Biochemist: The target is a transcriptional regulator from the Terrabacteria group, possibly just one domain: MRMAQTRTRELGPAARPVAVAEDLDDASAPKASGRVELPRHIRWSGPPLTYDLSDRADRARVYEQVLREGTEDDVRFYVDADQLRELWDELVLPPAVRRAWADWLGRHRREM

The starting antibody Fv is: VH: EVQLQESGPSLVKPSQTLSLTCSVTGDSVSSTAWSWIRKFPGNKLEYMGYILATGYPAYHPSLKSRISITRDTSKNQYYLQLNSVTTEDTATYYCARSIAGYWGQGTSVTVSS VL: DIVLTQSPATLSVTPGDSVSLSCRASQSVVLFLHWYQQKSHESPRLLIKYTSESVSGIPSRFSGSGSGTDFTLSINSVETEDFGMYFCQQNVEPPYTFGGGTKLEIK

Backbone model:
């Protein structure tokens, strides 16, 4: 059951915690690559679109939608921490979402 | 390798629209975010806004009512329009890529009668 | 808006001195704080990104530190080409803002 009962969506992003996957920089799980189509619970309106994750603009649009609408598991699958940092100025995010991910990136600095 | 060059008038009268062009070589205006930044007399810098790879702009709230940033991908250029200028808009205007590791040379604009 | 306050406004030094320039944010910018240098009649150039990350082509005498609201740009053994303006800038959240600058000048 994908749940979601409409009540979850009716609360909206302003009423719910930002889904921050604290273990995002753990390399144990596979990541989305190549051409993808986002699940309906992430892209719930408009026609289906295929995104090419090798394209910077497409990757940014995927990240925006996933960080805004996705679950922690969606974030773990679609978002790469190094790419999130590289795309930072490209992403248009609600202020709460942007701040939550800025905090995560500050706590999980990439080590060389 | 990435180069940016500003162009436009150096003198604009109050109440007119300031229009500037940034010409980009070595990269595409569709590849990332591109910014307009200005430096006032007295060395204060202001991040005016940017245009995203998708073509959507984002603006400083204090300018939102009178600023427009657009692009032309076929010319590989992006543009600044600032409406209803006053002498307080006198500044050097820079275009810049993303986190501004690449800046244009800057163009000095004076707003005066 | 996040206000970045730089101090001192002017710093007069002799070449060879080591100096620290301060940037304080009105709200936490986490590590999303960058430093620029601007010499007379030149465009600004990026010196340090994300608080402490080096930038290709920038001399190693420039380093950055801090977090949250308090940040420092350090210049070990200032050289004559280092005189000019220094600005901090945040991109943790729009609108992105710059500090008021510190002028580094010869004593």

How does it sit?

Structural biologist: The structures and binding effects here all come from prediction, with nothing measured. Numbering is sequential along each chain; antibody residues are marked heavy or light, and unmarked residues are the target's. The heavy loops meet Arg56, Ala57, Arg61 and Glu90. Light CDR1 covers Trp88 and the Ala102 helix, light CDR2 faces Arg85, and light CDR3 hydrogen-bonds to Asp89 and Arg98.

Biochemist: What does the first round give, with heavy p.Ala53Pro + heavy p.Ile99Leu + light p.Phe32His + light p.Glu93Ile?

Structural biologist: It is predicted to bind much more weakly, so the start remains the running best. No reliable pose emerges. The original residues supplied backbone hydrogen bonds to Glu90 and Asp89, aromatic packing against Trp88, and a salt bridge to Arg99, respectively; any might matter.

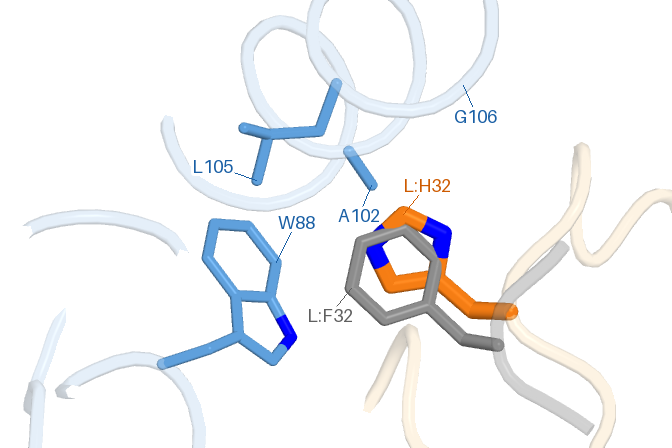
Light p.Phe32His near Trp88, Ala102 and Leu105, with the old side chain gray, the new orange and target residues blue. These views use one predicted model apiece and draw its polar contacts as dashes; the discussion ignores those that don't recur across predictions.

Biochemist: And heavy p.Thr32Arg alone?

Structural biologist: That is predicted to bind more tightly and becomes the running best. This CDR1 position trades a hydrogen bond with Arg56 for a salt bridge to Glu86, still lying against Arg56. Reaching the carboxylate apparently outweighs having like charges close together.

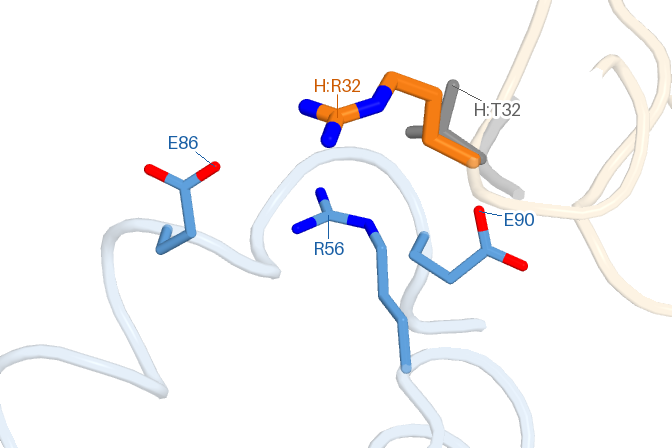
Heavy p.Thr32Arg with Arg56, Glu86 and Glu90.

Biochemist: How about heavy p.Ser31Tyr + heavy p.Thr54Lys + light p.Val30Phe + light p.Val92Leu?

Structural biologist: Predicted to bind more weakly, the set is dropped. Heavy Tyr31 and light Phe30 add packing, while heavy Lys54 pairs with Glu64 but sits near positive Arg61. Light Leu92 loses contact with Arg99, and backbone bonds from heavy Ala33 to Glu90 and light Ser28 to Arg99 disappear. The extra bulk may unsettle the loops.

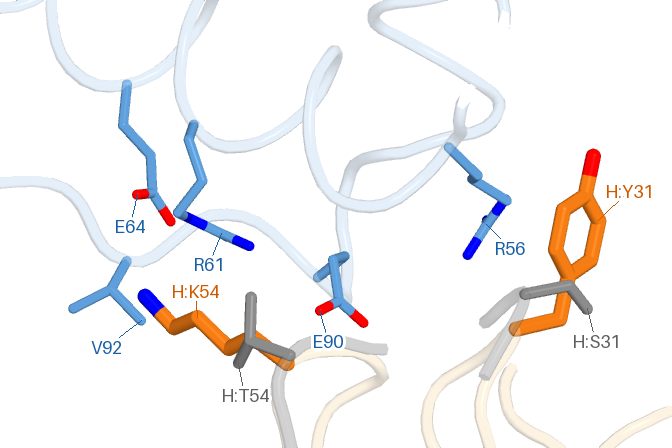
Heavy p.Thr54Lys + heavy p.Ser31Tyr with Arg56, Arg61, Glu64 and Glu90.

Biochemist: What of heavy p.Ser31Trp + light p.Val92Leu?

Structural biologist: This pair is predicted to bind more weakly and is not kept. Heavy Trp31 only grazes Arg56, losing the serine's backbone bond, and light Leu92 exchanges Arg99 for Ala102. That leucine appears in both setbacks, but always alongside a bulkier heavy 31, so either could be responsible.

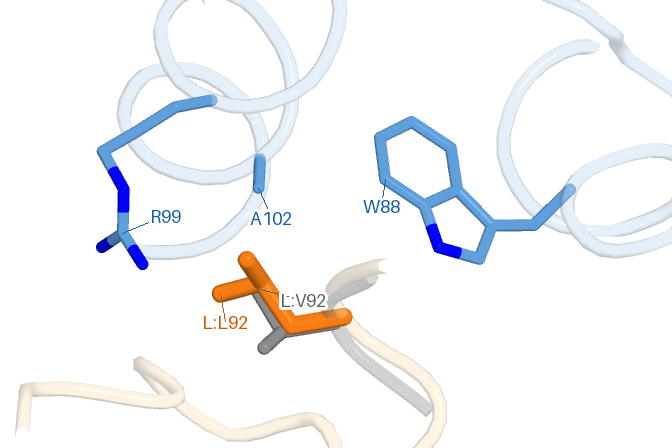
Light p.Val92Leu with Trp88, Arg99 and Ala102.

Biochemist: Take light p.Leu31Ile + light p.Thr51Ile.

Structural biologist: The resulting design is predicted to bind more tightly, and both carry forward. Light Ile31 stays against Gly106 but loses the leucine's contact with Arg109, which light 51 merely brushes before and after. These contacts don't explain the gain.

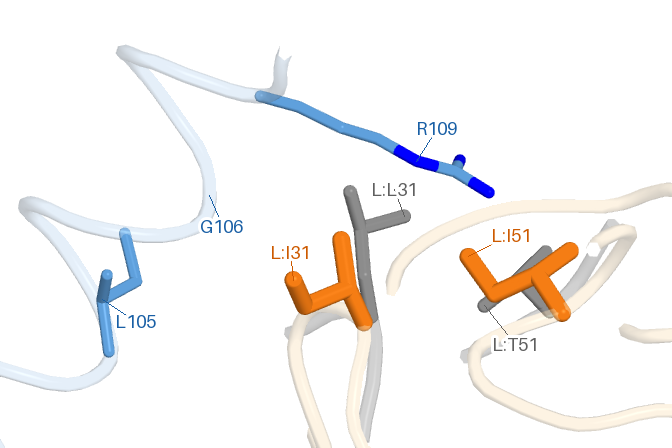
Light p.Leu31Ile + light p.Thr51Ile with Leu105, Gly106 and Arg109.

Biochemist: What happens with heavy p.Ser98Thr + light p.Asn91Ser?

Structural biologist: It is predicted to bind more weakly, leaving the running best unchanged. Both CDR3 positions give up hydrogen bonds to Asp89, as does light Tyr96. Light 91 also loses its backbone bond to Trp88, and light CDR2 releases Arg85. The combined polar losses may outweigh the packing gained.

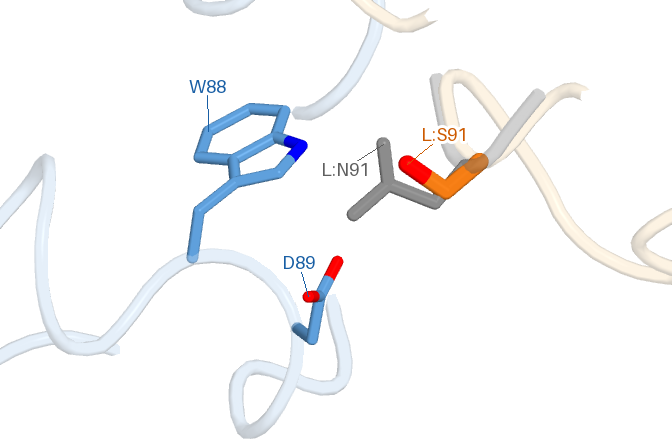
Light p.Asn91Ser with Trp88 and Asp89.

Biochemist: And heavy p.Tyr56Phe + heavy p.Ser98Ala + light p.Tyr50Phe + light p.Ser52Gly?

Structural biologist: Predicted binding is about the same, and none is kept. Each substitution removes a hydroxyl. Heavy 56 has no persistent contact either way, heavy 98 loses its Asp89 bond, and light 50 and 52 lose their Arg109 bonds. Those bonds seem dispensable here.

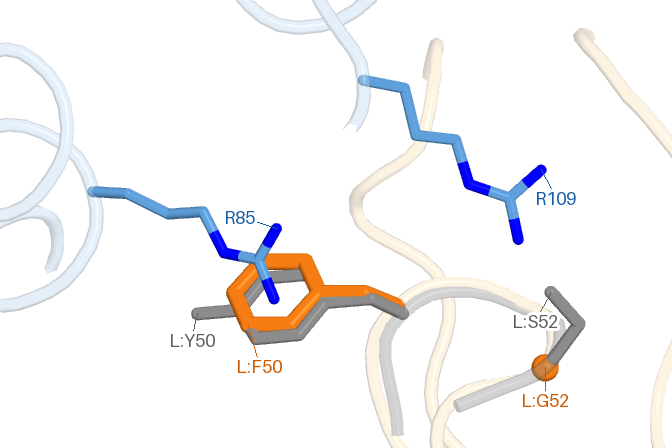
Light p.Tyr50Phe + light p.Ser52Gly with Arg85 and Arg109.

Biochemist: What about heavy p.Ser98Val by itself?

Structural biologist: It is predicted to bind about as tightly, so serine stays. Valine rests against Asp89 instead of hydrogen-bonding to it, suggesting that this position needs no hydroxyl.

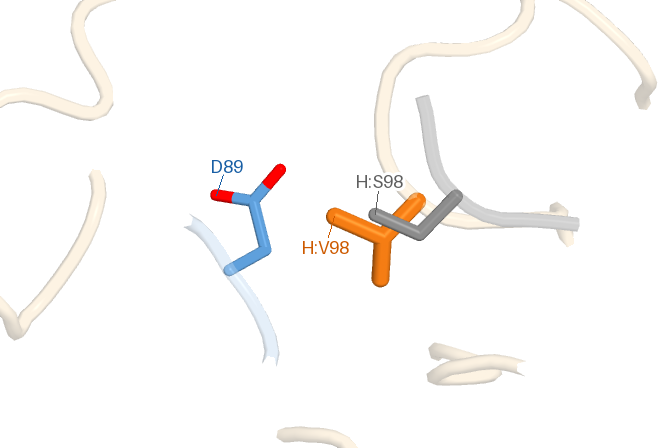
Heavy p.Ser98Val beside Asp89.

Biochemist: Consider heavy p.Arg32Pro + heavy p.Ala33Leu + light p.Ser28Phe + light p.Phe32Thr.

Structural biologist: That variant is predicted to bind far more weakly and is discarded. Its placement is too uncertain to read contacts. The replaced residues met Arg56, Glu90, Arg99 and the Trp88 patch, respectively. Proline and added bulk might distort the CDR1 loops, while threonine offers less nonpolar surface than phenylalanine.

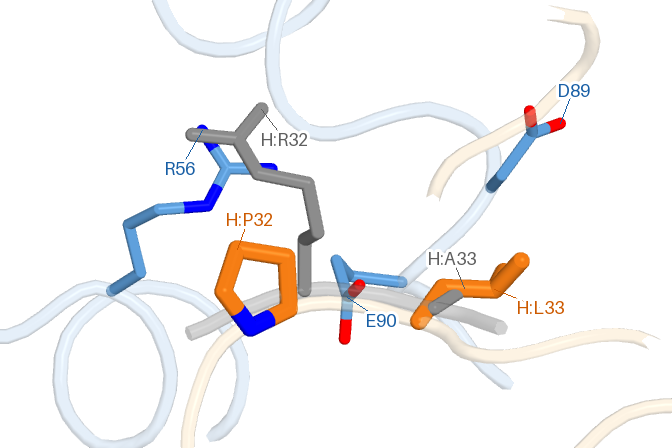
Heavy p.Arg32Pro + heavy p.Ala33Leu, laid onto the earlier design's pose, with Arg56, Asp89 and Glu90.

Biochemist: How does heavy p.Thr54Ser fare?

Structural biologist: Predicted binding hardly moves, and threonine is retained. It lies against Ala57 and Arg61 and hydrogen-bonds to the latter, whereas serine only skims them. That side-chain contact apparently contributes little.

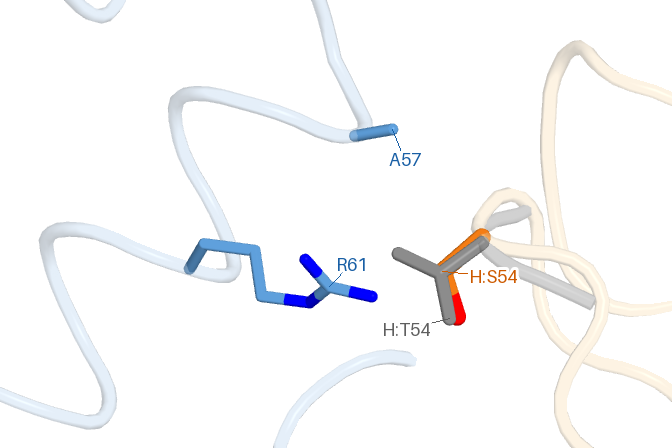
Heavy p.Thr54Ser with Ala57 and Arg61.

Biochemist: What comes of heavy p.Val29Ile + heavy p.Ala33Gly + heavy p.Pro57Thr + heavy p.Ser98Val?

Structural biologist: Together they are predicted to bind more tightly, giving a new running best. Heavy 29 and 57 make no lasting target contact, heavy Gly33 preserves the backbone bond to Glu90, and heavy Val98 again rests against Asp89. Heavy Thr54 gains a backbone bond to Arg61. Since the valine alone was neutral, the others may help by reshaping the loops.

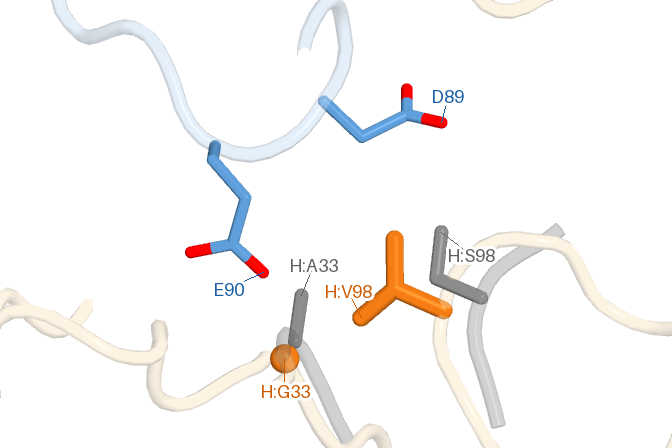
Heavy p.Ala33Gly + heavy p.Ser98Val with Asp89 and Glu90.

Biochemist: And light p.Ser28Arg + light p.Tyr96Ser?

Structural biologist: The pair is predicted to bind much more weakly and is set aside. Light Arg28 keeps the backbone bond to Arg99, but light Ser96 loses the tyrosine's bonds to Asp89 and Arg98. Heavy Ala53 also loses its Glu90 bond. A gap left by the ring, or added positive charge near Arg99, could be responsible.

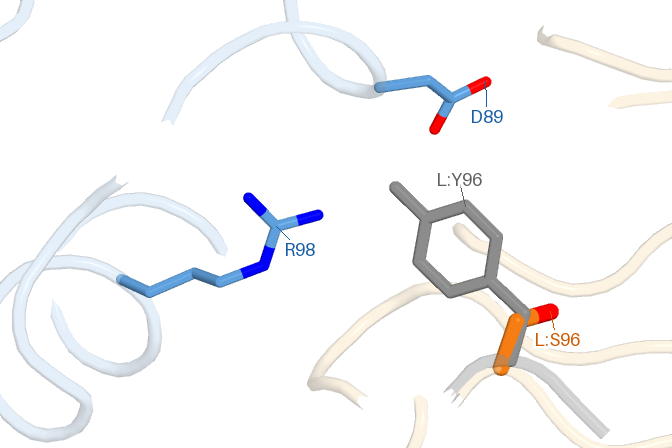
Light p.Tyr96Ser with Asp89 and Arg98.

Biochemist: What does heavy p.Ala53Pro do alone?

Structural biologist: It is predicted to bind far more weakly, so alanine stays. Proline touches Ala57 and Glu90, but the backbone bond to Glu90 vanishes, as does heavy Thr54's to Arg61. Proline has no amide hydrogen to donate and restricts the backbone, which probably explains this and may account for the first round too.

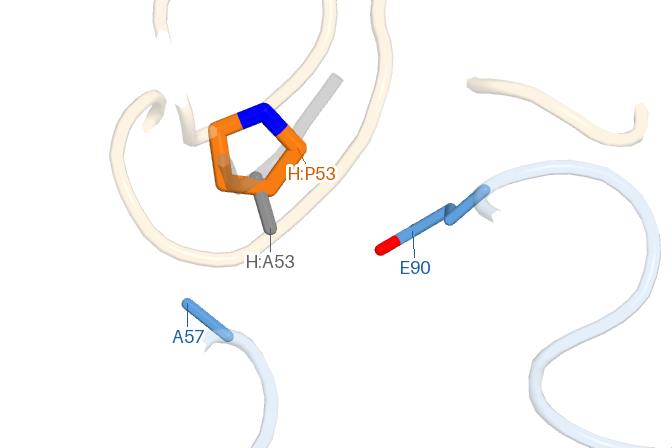
Heavy p.Ala53Pro with Ala57 and Glu90.

Biochemist: How about heavy p.Tyr56Leu + light p.Phe32Val?

Structural biologist: This is predicted to bind much more weakly and goes no further. No dependable pose is found. In the running best, heavy Tyr56 touches Val92, and light Phe32 covers Trp88, Ala102 and Leu105. Valine may be too small for that hydrophobic patch, though its effect isn't isolated.

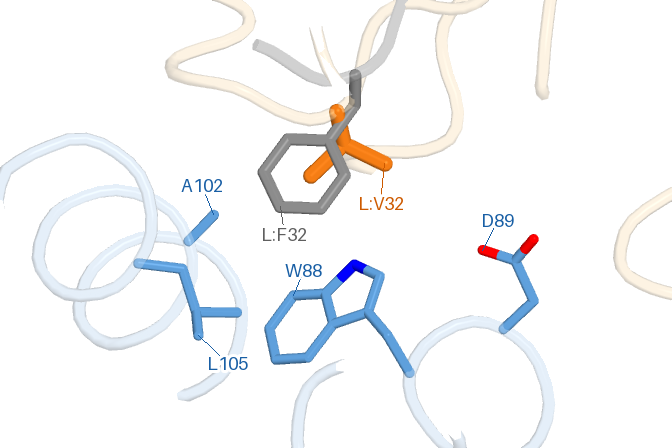
Light p.Phe32Val with Trp88, Asp89, Ala102 and Leu105.

Biochemist: Take heavy p.Tyr56Ile + heavy p.Ile99Gly + light p.Tyr50Glu + light p.Ser52Asp.

Structural biologist: Predicted binding is essentially unchanged, and the running best stands. Heavy Ile56 still meets Val92, and heavy 99 remains marginal. Light Glu50 and light Asp52 replace neutral contacts with salt bridges to Arg85 and Arg109, perhaps repaying only the cost of shedding water. The tolerated loss of heavy Tyr56 casts suspicion on light Val32 in the previous round.

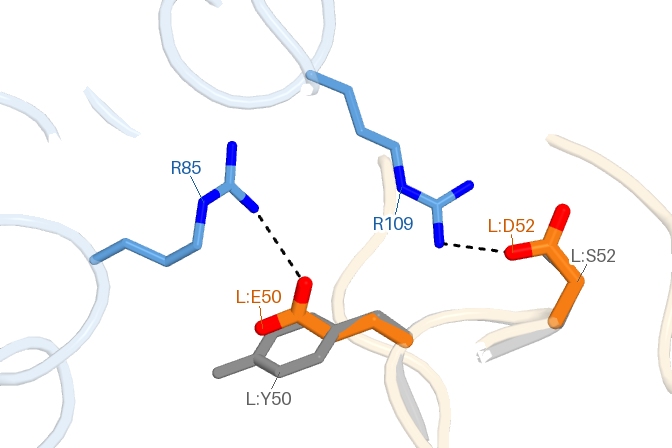
Light p.Tyr50Glu + light p.Ser52Asp with Arg85 and Arg109.

Biochemist: And light p.Asn91Ser + light p.Tyr96Ile?

Structural biologist: They are predicted to bind about as tightly and are not adopted. Both positions lose their Asp89 bonds, and light Ile96 makes no sustained target contact. New packing elsewhere, including heavy Ser31 against Arg56, may compensate. Losing these bonds therefore cannot fully explain the earlier setbacks at either position.

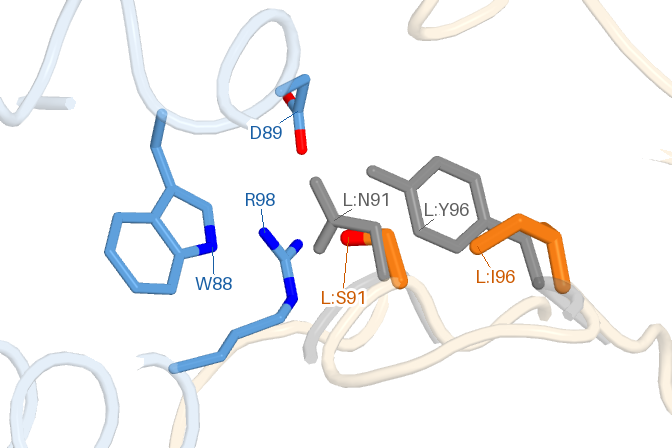
Light p.Asn91Ser + light p.Tyr96Ile with Trp88, Asp89 and Arg98.

Biochemist: What about heavy p.Ile99Ser + light p.Glu53Gly?

Structural biologist: This combination is predicted to bind more tightly and becomes the running best. Heavy 99 still only grazes Asp89. Light 53 surrenders its Arg85 salt bridge, while framework residue light Lys49 now lies against Met112 and hydrogen-bonds to its backbone. Smaller side chains may let the target's tail settle closer.

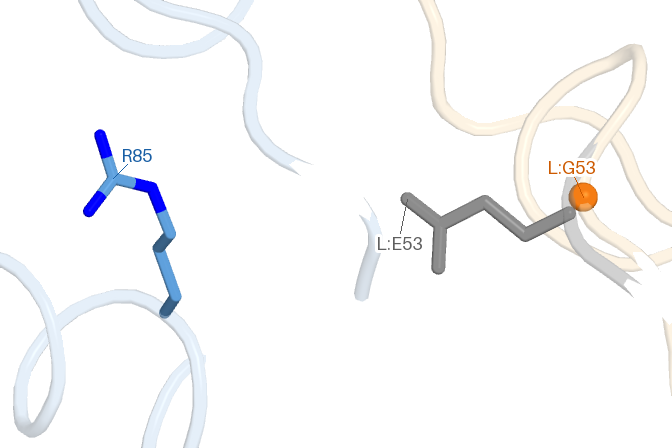
Light p.Glu53Gly with Arg85.

Biochemist: What follows from heavy p.Arg32Thr + heavy p.Leu52Arg + light p.Phe32Met + light p.Pro94Trp?

Structural biologist: The variant is predicted to bind far more weakly and is dropped. Heavy Thr32 forfeits the Glu86 salt bridge, undoing an earlier gain, and light Trp94 loses the proline's contact with Arg98. Heavy Arg52 adds a bond to the Glu90 backbone, and light Met32 keeps the phenylalanine's partners. The losses plausibly dominate, but blame can't be divided.

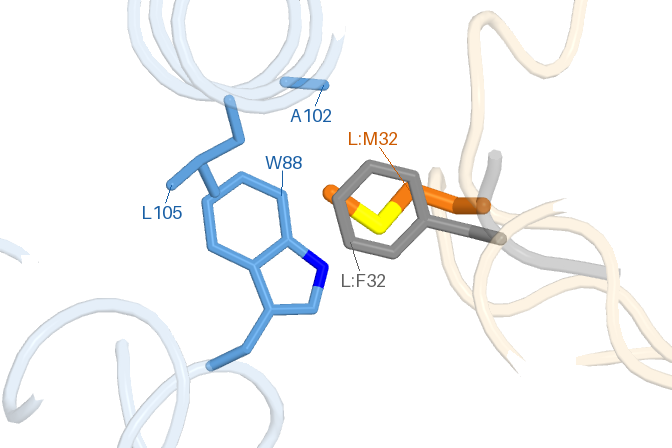
Light p.Phe32Met with Trp88, Ala102 and Leu105.

Biochemist: Which design is best overall?

Structural biologist: The one from round seventeen: VH: EVQLQESGPSLVKPSQTLSLTCSVTGDSISSRGWSWIRKFPGNKLEYMGYILATGYTAYHPSLKSRISITRDTSKNQYYLQLNSVTTEDTATYYCARVSAGYWGQGTSVTVSS VL: DIVLTQSPATLSVTPGDSVSLSCRASQSVVIFLHWYQQKSHESPRLLIKYISGSVSGIPSRFSGSGSGTDFTLSINSVETEDFGMYFCQQNVEPPYTFGGGTKLEIK

It is predicted to bind much more tightly than the start, with a confidently modelled interface. It carries heavy p.Val29Ile + p.Thr32Arg + p.Ala33Gly + p.Pro57Thr + p.Ser98Val + p.Ile99Ser, and light p.Leu31Ile + p.Thr51Ile + p.Glu53Gly.

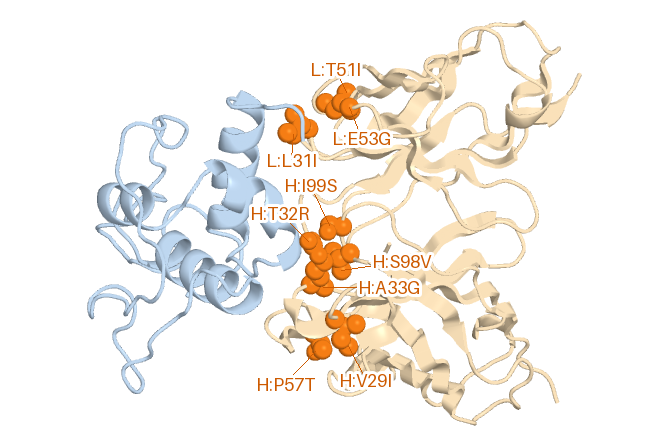
The whole final complex, with the target pale blue, the binder pale orange and side chains differing from the start as orange spheres.

Biochemist: So what does this target want?

Structural biologist: The predictions favor arginine at heavy 32, reaching Glu86, and small residues at heavy 33 and 53, whose backbones bond to Glu90. They favor keeping light Phe32 over Trp88, Ala102 and Leu105: every variant replacing it is predicted to bind far more weakly, although all carry other substitutions.

Light Asn91 and light Tyr96 supply polar bonds around Asp89 and Arg98, yet can be replaced together. Heavy 98 accepts serine or valine. Small residues at heavy 99 and light 53 are favored as a pair, while extra acidic groups in light CDR2 show no evident benefit.

The clearest thing to avoid is proline at heavy 53. On less direct evidence, the predictions also disfavor bulky residues at heavy 31, leucine at light 92, and pairing arginine at light 28 with serine at light 96.